Client: How does a binder grip a surface where greasy side chains lie among charged ones? My target is a HicB-like antitoxin from Cyanophyceae, and my binder is a nanobody.

Target sequence: MNCQYSILIQWSNEDQKYIVSLPEFGPYAHTHGNSYEEALKNGQEVLELLIEDYQARNKPLPKPSNLKVTVEV

Starting nanobody: QVQLVESGGGLVQAGGSLRLACIASGRTSLLAAMAWFRQAPGKEREFVAAIILSSGNTYYGESVKGRFTISRDNAKNTVYLQMNRLKPEDTAVYFCAAALTDRGYVRILEAYFFWGQGTQVTVSS

Folding the sequences together gives this model.
Amino acid sequence: MNCQYSILIQWSNEDQKYIVSLPEFGPYAHTHGNSYEEALKNGQEVLELLIEDYQARNKPLPKPSNLKVTVEV
Amino acid sequence: QVQLVESGGGLVQAGGSLRLACIASGRTSLLAAMAWFRQAPGKEREFVAAIILSSGNTYYGESVKGRFTISRDNAKNTVYLQMNRLKPEDTAVYFCAAALTDRGYVRILEAYFFWGQGTQVTVSS
């Protein structure tokens, strides 16, 4: 299984929890957690679910994003 | 995987009632909202109703408000659509859908990653 997708974890003051985004899968792929550990675990589970669903429907998986680092001197 | 299976569709006379059910199976603990959409021949899929699985909050399309009721049984991973006072214009394939988020996107087709195969509802005049 290819696990090179991004997982973004951000604190939400409104929800008082960590919100997880999976940006390669569009703006609606989210989950959450009450700690960094729980949020990461839930994000990984959502990734597995989405990959399995795409493959079961023969839907092409999104291309993983490459890391981009810009350093201004 | 998440699988959604609809049931309860059929032929009914105008003014009648039907109750649709959608049973979710698989990794359902990750789901945040479930909804019904419908598609009449030659038309786009239309939002019908949604329910937030954690809170039970419900949302309705304008054309069905007051006639249709969405409800849930979380213990059975099942969502229902009670359709009353049916009209011929309610004739469509009704699709169950599920989303990973309840953050205000419940009416948006693209927010739903998981879909059932659909069940036909036909309302005769």

Consultant: It has to cover the nonpolar groups without stranding charges away from water. The effects on binding discussed here, like the structures, are a model's predictions, with no experiment behind them. Numbering is sequential along each chain, not an antibody scheme.

The target offers a helix carrying Val46, Leu49 and Leu50 among acidic residues, and a loop carrying Tyr28 and Ala29. The nanobody meets the helix with its N-terminus, CDR1 and part of CDR3, while much of CDR3 gathers around the target's Tyr28.

Client: What happens with Leu30Phe and Phe114Ile together?

Consultant: They give a predicted loss. In the starting template, CDR1's Leu30 rests on the target's Glu45 and Val46, and CDR3's Phe114 on its Leu49 and Asp53. The new design has no reliable docked position, so I can't describe its contacts or blame either change alone.

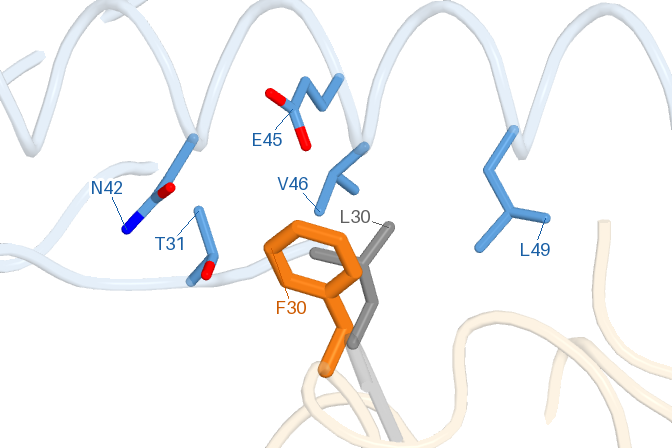
Leu30Phe near the target's Glu45 and Val46, with the old side chain gray, the new one orange and target residues blue. These views use one predicted model apiece and draw its polar contacts as dashes; a bond that most other predictions lack is treated as absent in the text.

Client: And Phe113Val?

Consultant: The modelled interface deteriorates. Phe113, in CDR3, spans the target's Tyr28, Ala29 and Leu50. Valine may be too short to link loop and helix, though the resulting complex is too uncertain to show that.

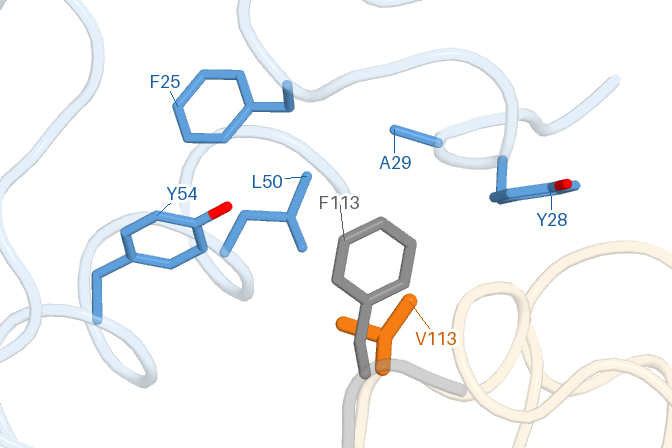
Phe113Val beside the target's Tyr28, Ala29 and Leu50.

Client: What about Phe114His?

Consultant: That is predicted to destabilize the complex, and no dependable binding mode emerges. Histidine's smaller, more polar ring is plausibly a poorer cover for the target's Leu49.

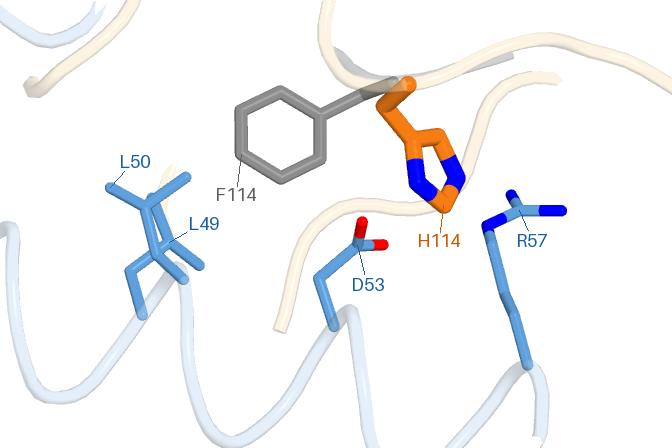
Phe114His beside the target's Leu49 and Asp53.

Client: How does Phe114Tyr fare?

Consultant: It is expected to reduce affinity, again leaving the docking uncertain. Only a hydroxyl is added, so perhaps this spot lacks room for it or a partner to bond with.

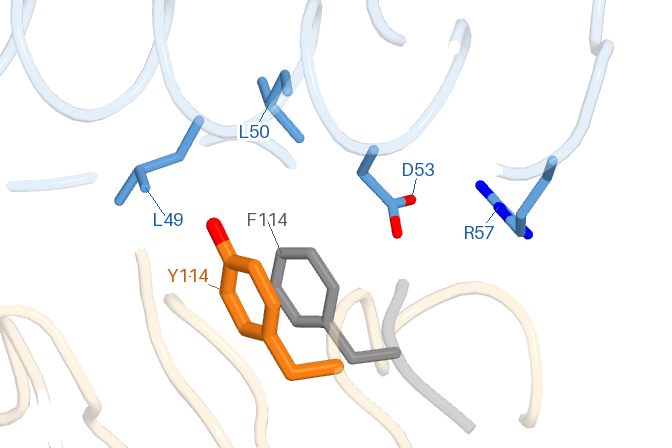
Phe114Tyr near the target's Leu49 and Asp53.

Client: What does Tyr105Phe do?

Consultant: Predicted binding is about the same, so the template stays. Either ring at this CDR3 position lies against the target's Tyr28, suggesting that the hydroxyl contributes little.

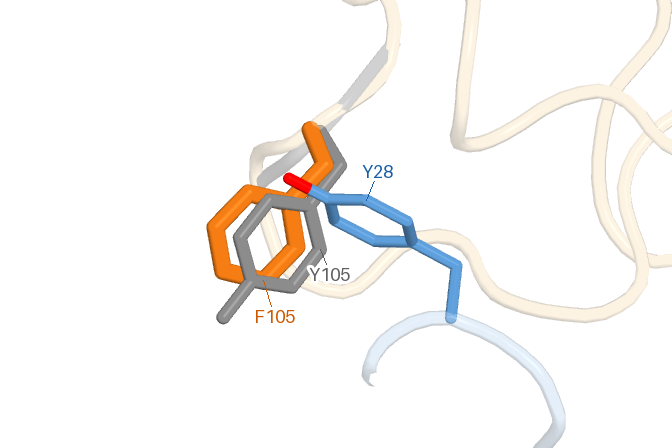
Tyr105Phe with the target's Tyr28.

Client: And Leu30Tyr?

Consultant: The modelled interface improves, and this becomes the template. Tyrosine keeps leucine's contacts with the target's Glu45 and Val46, reaches its Asn42 and hydrogen-bonds to Glu45. The broader ring or the new bond could be responsible; this design doesn't separate them.

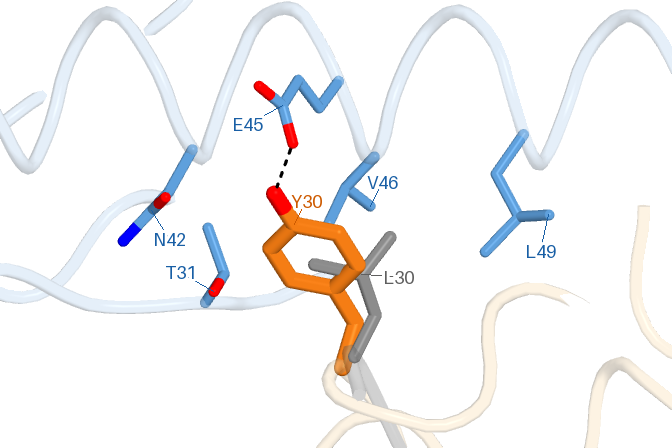
Leu30Tyr among the target's Asn42, Glu45 and Val46.

Client: What comes of Arg27Lys?

Consultant: Expected affinity holds level, and arginine stays. In this template, CDR1's Arg27 forms salt bridges with the target's Glu48 and Glu52, whereas lysine pairs with Glu45. Both lean on the target's Leu49. Apparently no particular charge pairing is crucial here.

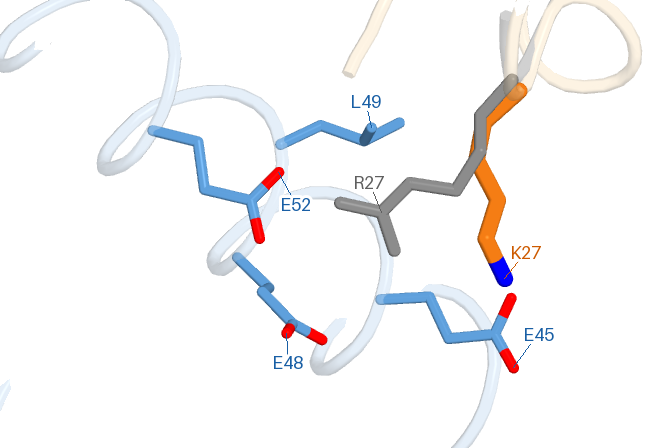
Arg27Lys near the target's Glu45, Glu48, Leu49 and Glu52.

Client: How about Ala111Phe?

Consultant: It brings a predicted gain and joins the template. Alanine at this CDR3 position already touches the target's Tyr28, but a ring offers much more surface, which probably helps. The neighbors shift too: the binder's Ile108 gains contact with Tyr28, while its Tyr105 and Glu110 lose their hold.

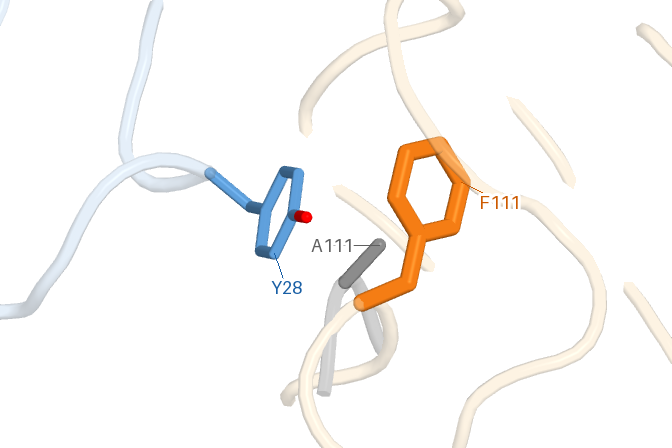
Ala111Phe with the target's Tyr28.

Client: What about Arg27Gly with Tyr105Asp?

Consultant: The pair is predicted to stabilize the complex, and both are carried forward. Glycine gives up arginine's salt bridge to the target's Glu48 and only grazes Leu49. Tyr105 was by now just brushing the target's Tyr28, and aspartate makes no lasting contact. Meanwhile the binder's Phe114 gains packing against the target's Leu49 and Leu50. Better seating of that ring might explain the result, but neither change can be credited alone.

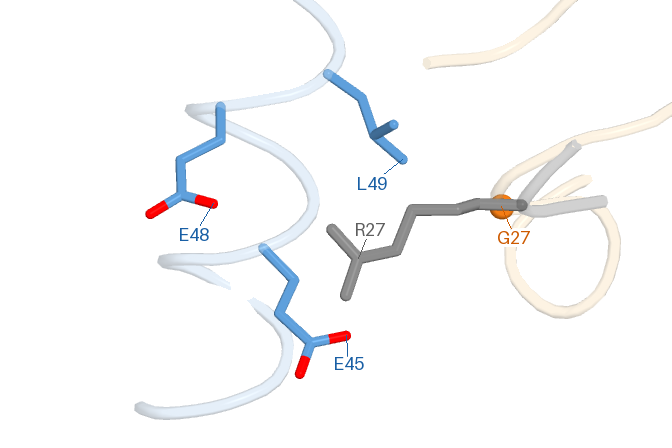
Arg27Gly near the target's Glu45, Glu48 and Leu49.

Client: And Phe113His with Phe114Met?

Consultant: There is a large predicted loss, so the template stands. His113 keeps most of phenylalanine's contacts and hydrogen-bonds to the backbone of the target's Phe25, where there was packing before. Met114 touches only the target's Asp53, letting go of Leu49 and Leu50. I suspect the uncovered leucines, though two things change at once.

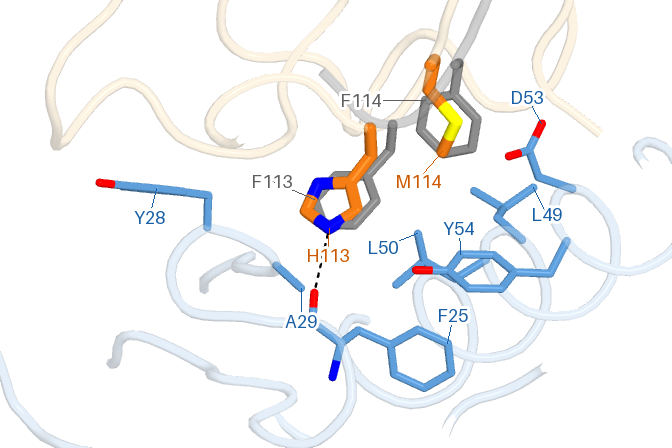
Phe113His and Phe114Met near the target's Phe25, Tyr28, Leu49, Leu50 and Asp53.

Client: What does Tyr30Arg give?

Consultant: It is expected to reduce affinity. The template's Tyr30 now hydrogen-bonds to the target's Asn42 and Glu45 and packs against both, plus Val46 and Leu49. Arginine touches all four, trading those bonds for a salt bridge to Glu45 and a hydrogen bond to the target's Thr31. The contacts don't explain the loss, though confining a flexible, charged side chain may be costly.

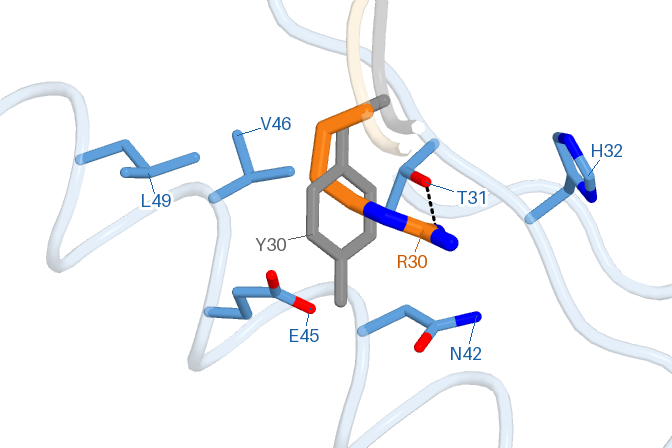
Tyr30Arg among the target's Thr31, Asn42, Glu45, Val46 and Leu49.

Client: What about Tyr30Val together with Leu100Ile?

Consultant: The modelled interface deteriorates sharply. Val30 loses both hydrogen bonds and no longer reaches the target's Asn42. In CDR3, Leu100 sits on the target's Val46 and Leu50, but isoleucine meets Ala29 instead. The binder's Glu110 regains contact with the target's Tyr28, which evidently doesn't compensate. Either change could be harmful.

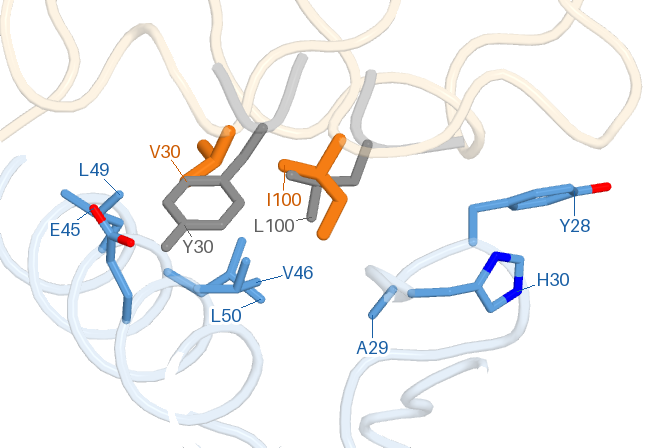
Tyr30Val and Leu100Ile near the target's Ala29, Glu45, Val46 and Leu50.

Client: And Tyr30Ala?

Consultant: That is predicted to destabilize the complex greatly. Alanine makes neither hydrogen bond and scarcely reaches the target's Val46 and Leu49, presumably leaving this stretch of helix uncovered.

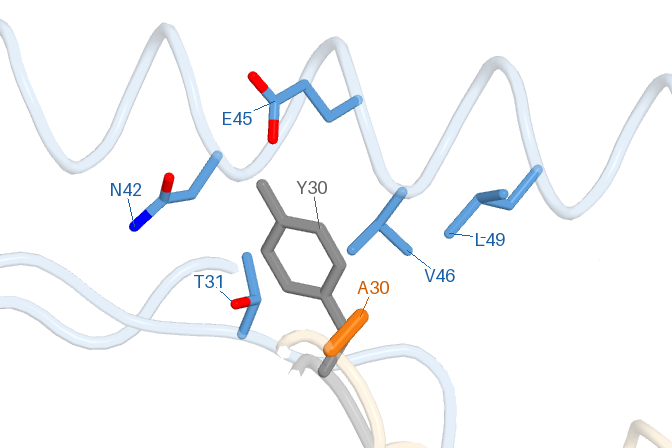
Tyr30Ala near the target's Asn42, Glu45, Val46 and Leu49.

Client: How does Ile108Val do?

Consultant: The prediction hardly moves, and isoleucine stays. One carbon smaller, valine only skims the target's Tyr28, so this CDR3 contact seems peripheral.

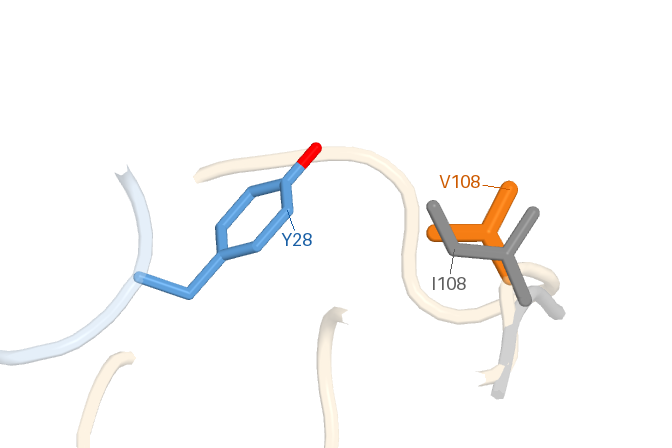
Ile108Val with the target's Tyr28.

Client: What about Gly104Ala?

Consultant: A predicted loss follows. Alanine turns glycine's faint contact with the target's Tyr28 into real packing, so contacts don't account for it. CDR3 may need a backbone shape here that glycine adopts more easily.

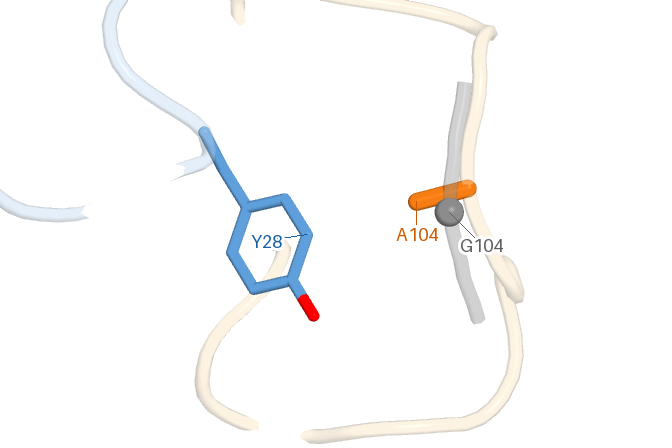
Gly104Ala with the target's Tyr28.

Client: And Tyr30Phe?

Consultant: Expected affinity is essentially unchanged, and the template keeps tyrosine. Phenylalanine drops both hydrogen bonds yet still covers the target's Asn42, Glu45, Val46 and Leu49. I infer that the ring matters more than the hydroxyl. That also casts suspicion on Phe114Ile in the first design, although the template differs.

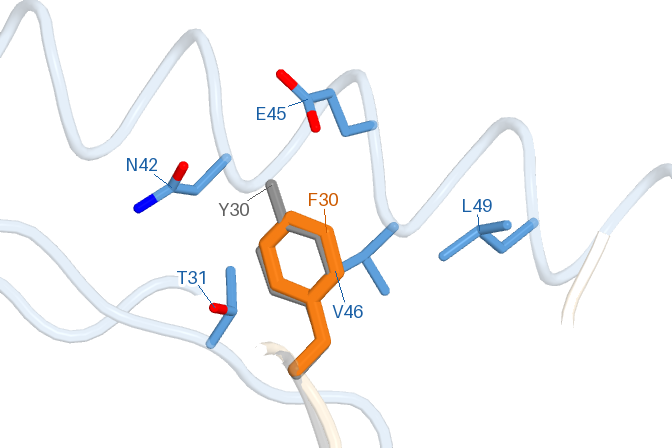
Tyr30Phe among the target's Asn42, Glu45, Val46 and Leu49.

Client: What does Phe113His do by itself?

Consultant: The modelled interface is about as good as before, so phenylalanine stays. Histidine retains packing on the target's Tyr28, Ala29 and Leu50 and bonds to the backbone of Phe25, while this position's backbone hydrogen bond to the target's Arg57 disappears. The binder's Leu100 also picks up the target's Ala29. A flat ring seems sufficient, and the earlier pair's loss now points to Phe114Met, alone or in combination.

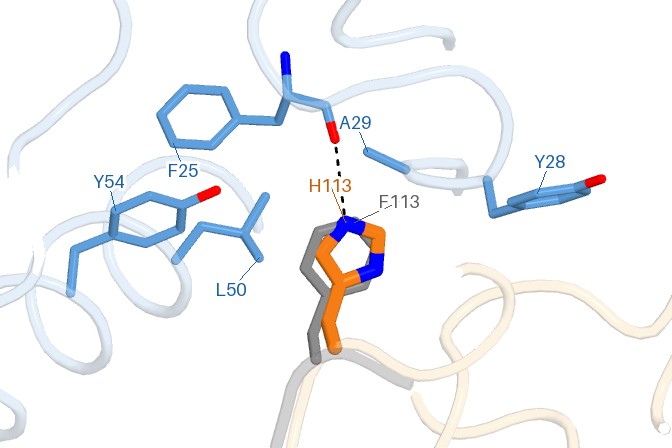
Phe113His beside the target's Phe25, Tyr28, Ala29 and Leu50.

Client: How about Tyr30Leu?

Consultant: Restoring the original residue is expected to reduce affinity substantially. Leucine touches the target's Asn42, Glu45 and Val46 but loses Leu49 and the hydrogen bonds. Since phenylalanine manages without those bonds, reduced coverage is the likelier cause.

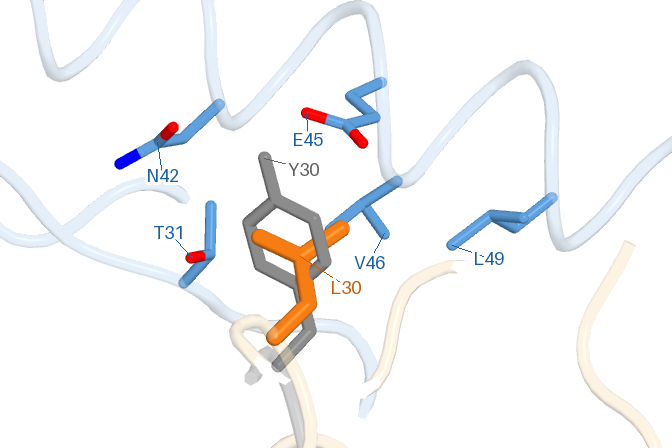
Tyr30Leu among the target's Asn42, Glu45, Val46 and Leu49.

Client: And Leu100Ile alone?

Consultant: The predicted loss is large. Isoleucine keeps the target's Leu50 but exchanges Val46 for Ala29. It has leucine's atoms but branches closer to the backbone, so shape is probably the problem. This change could account for much of the loss when paired with Tyr30Val.

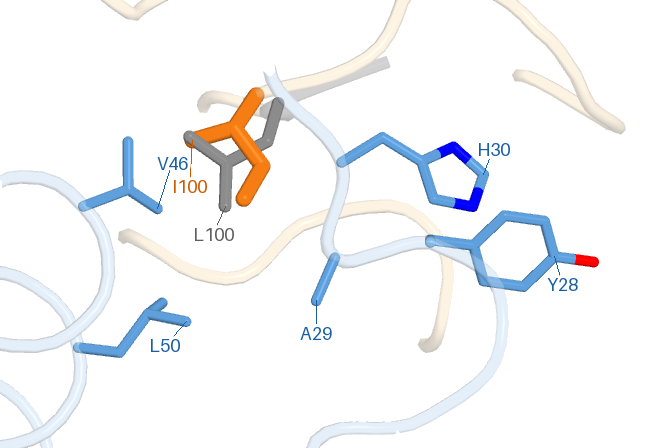
Leu100Ile near the target's Ala29, Val46 and Leu50.

Client: Which design comes out best overall?

Consultant: The template carrying Arg27Gly, Leu30Tyr, Tyr105Asp and Ala111Phe. It is predicted to bind far better than the start, with a confidently modelled interface.

Final nanobody: QVQLVESGGGLVQAGGSLRLACIASGGTSYLAAMAWFRQAPGKEREFVAAIILSSGNTYYGESVKGRFTISRDNAKNTVYLQMNRLKPEDTAVYFCAAALTDRGDVRILEFYFFWGQGTQVTVSS

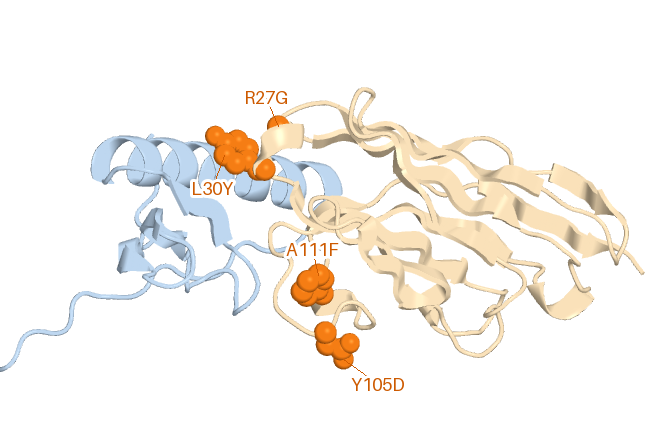
The whole final complex, with the target pale blue, the binder pale orange and the side chains that differ from the start as orange spheres.

Client: So what does this target want from a binder?

Consultant: The predictions favor well-shaped cover for the target's Val46, Leu49, Leu50 and Tyr28. On the binder, that means tyrosine or phenylalanine at 30, leucine at 100 and phenylalanine at 114 along the helix. They also favor phenylalanine at 111 against the target's Tyr28, a ring such as phenylalanine or histidine at 113 between loop and helix, and glycine at 104.

Binder positions 27, 105 and 108 look more forgiving. The salt bridge from the binder's Arg103 to the target's Asp15 is present at start and finish, as are contacts from the binder's Gln1, Val2 and Thr101, but their worth is untested.

The predictions argue against small, aliphatic or positively charged side chains at 30, isoleucine at 100, valine at 113 and replacing Phe114, even with a similar ring. Despite the target's acidic residues, they favor a close nonpolar fit over extra salt bridges.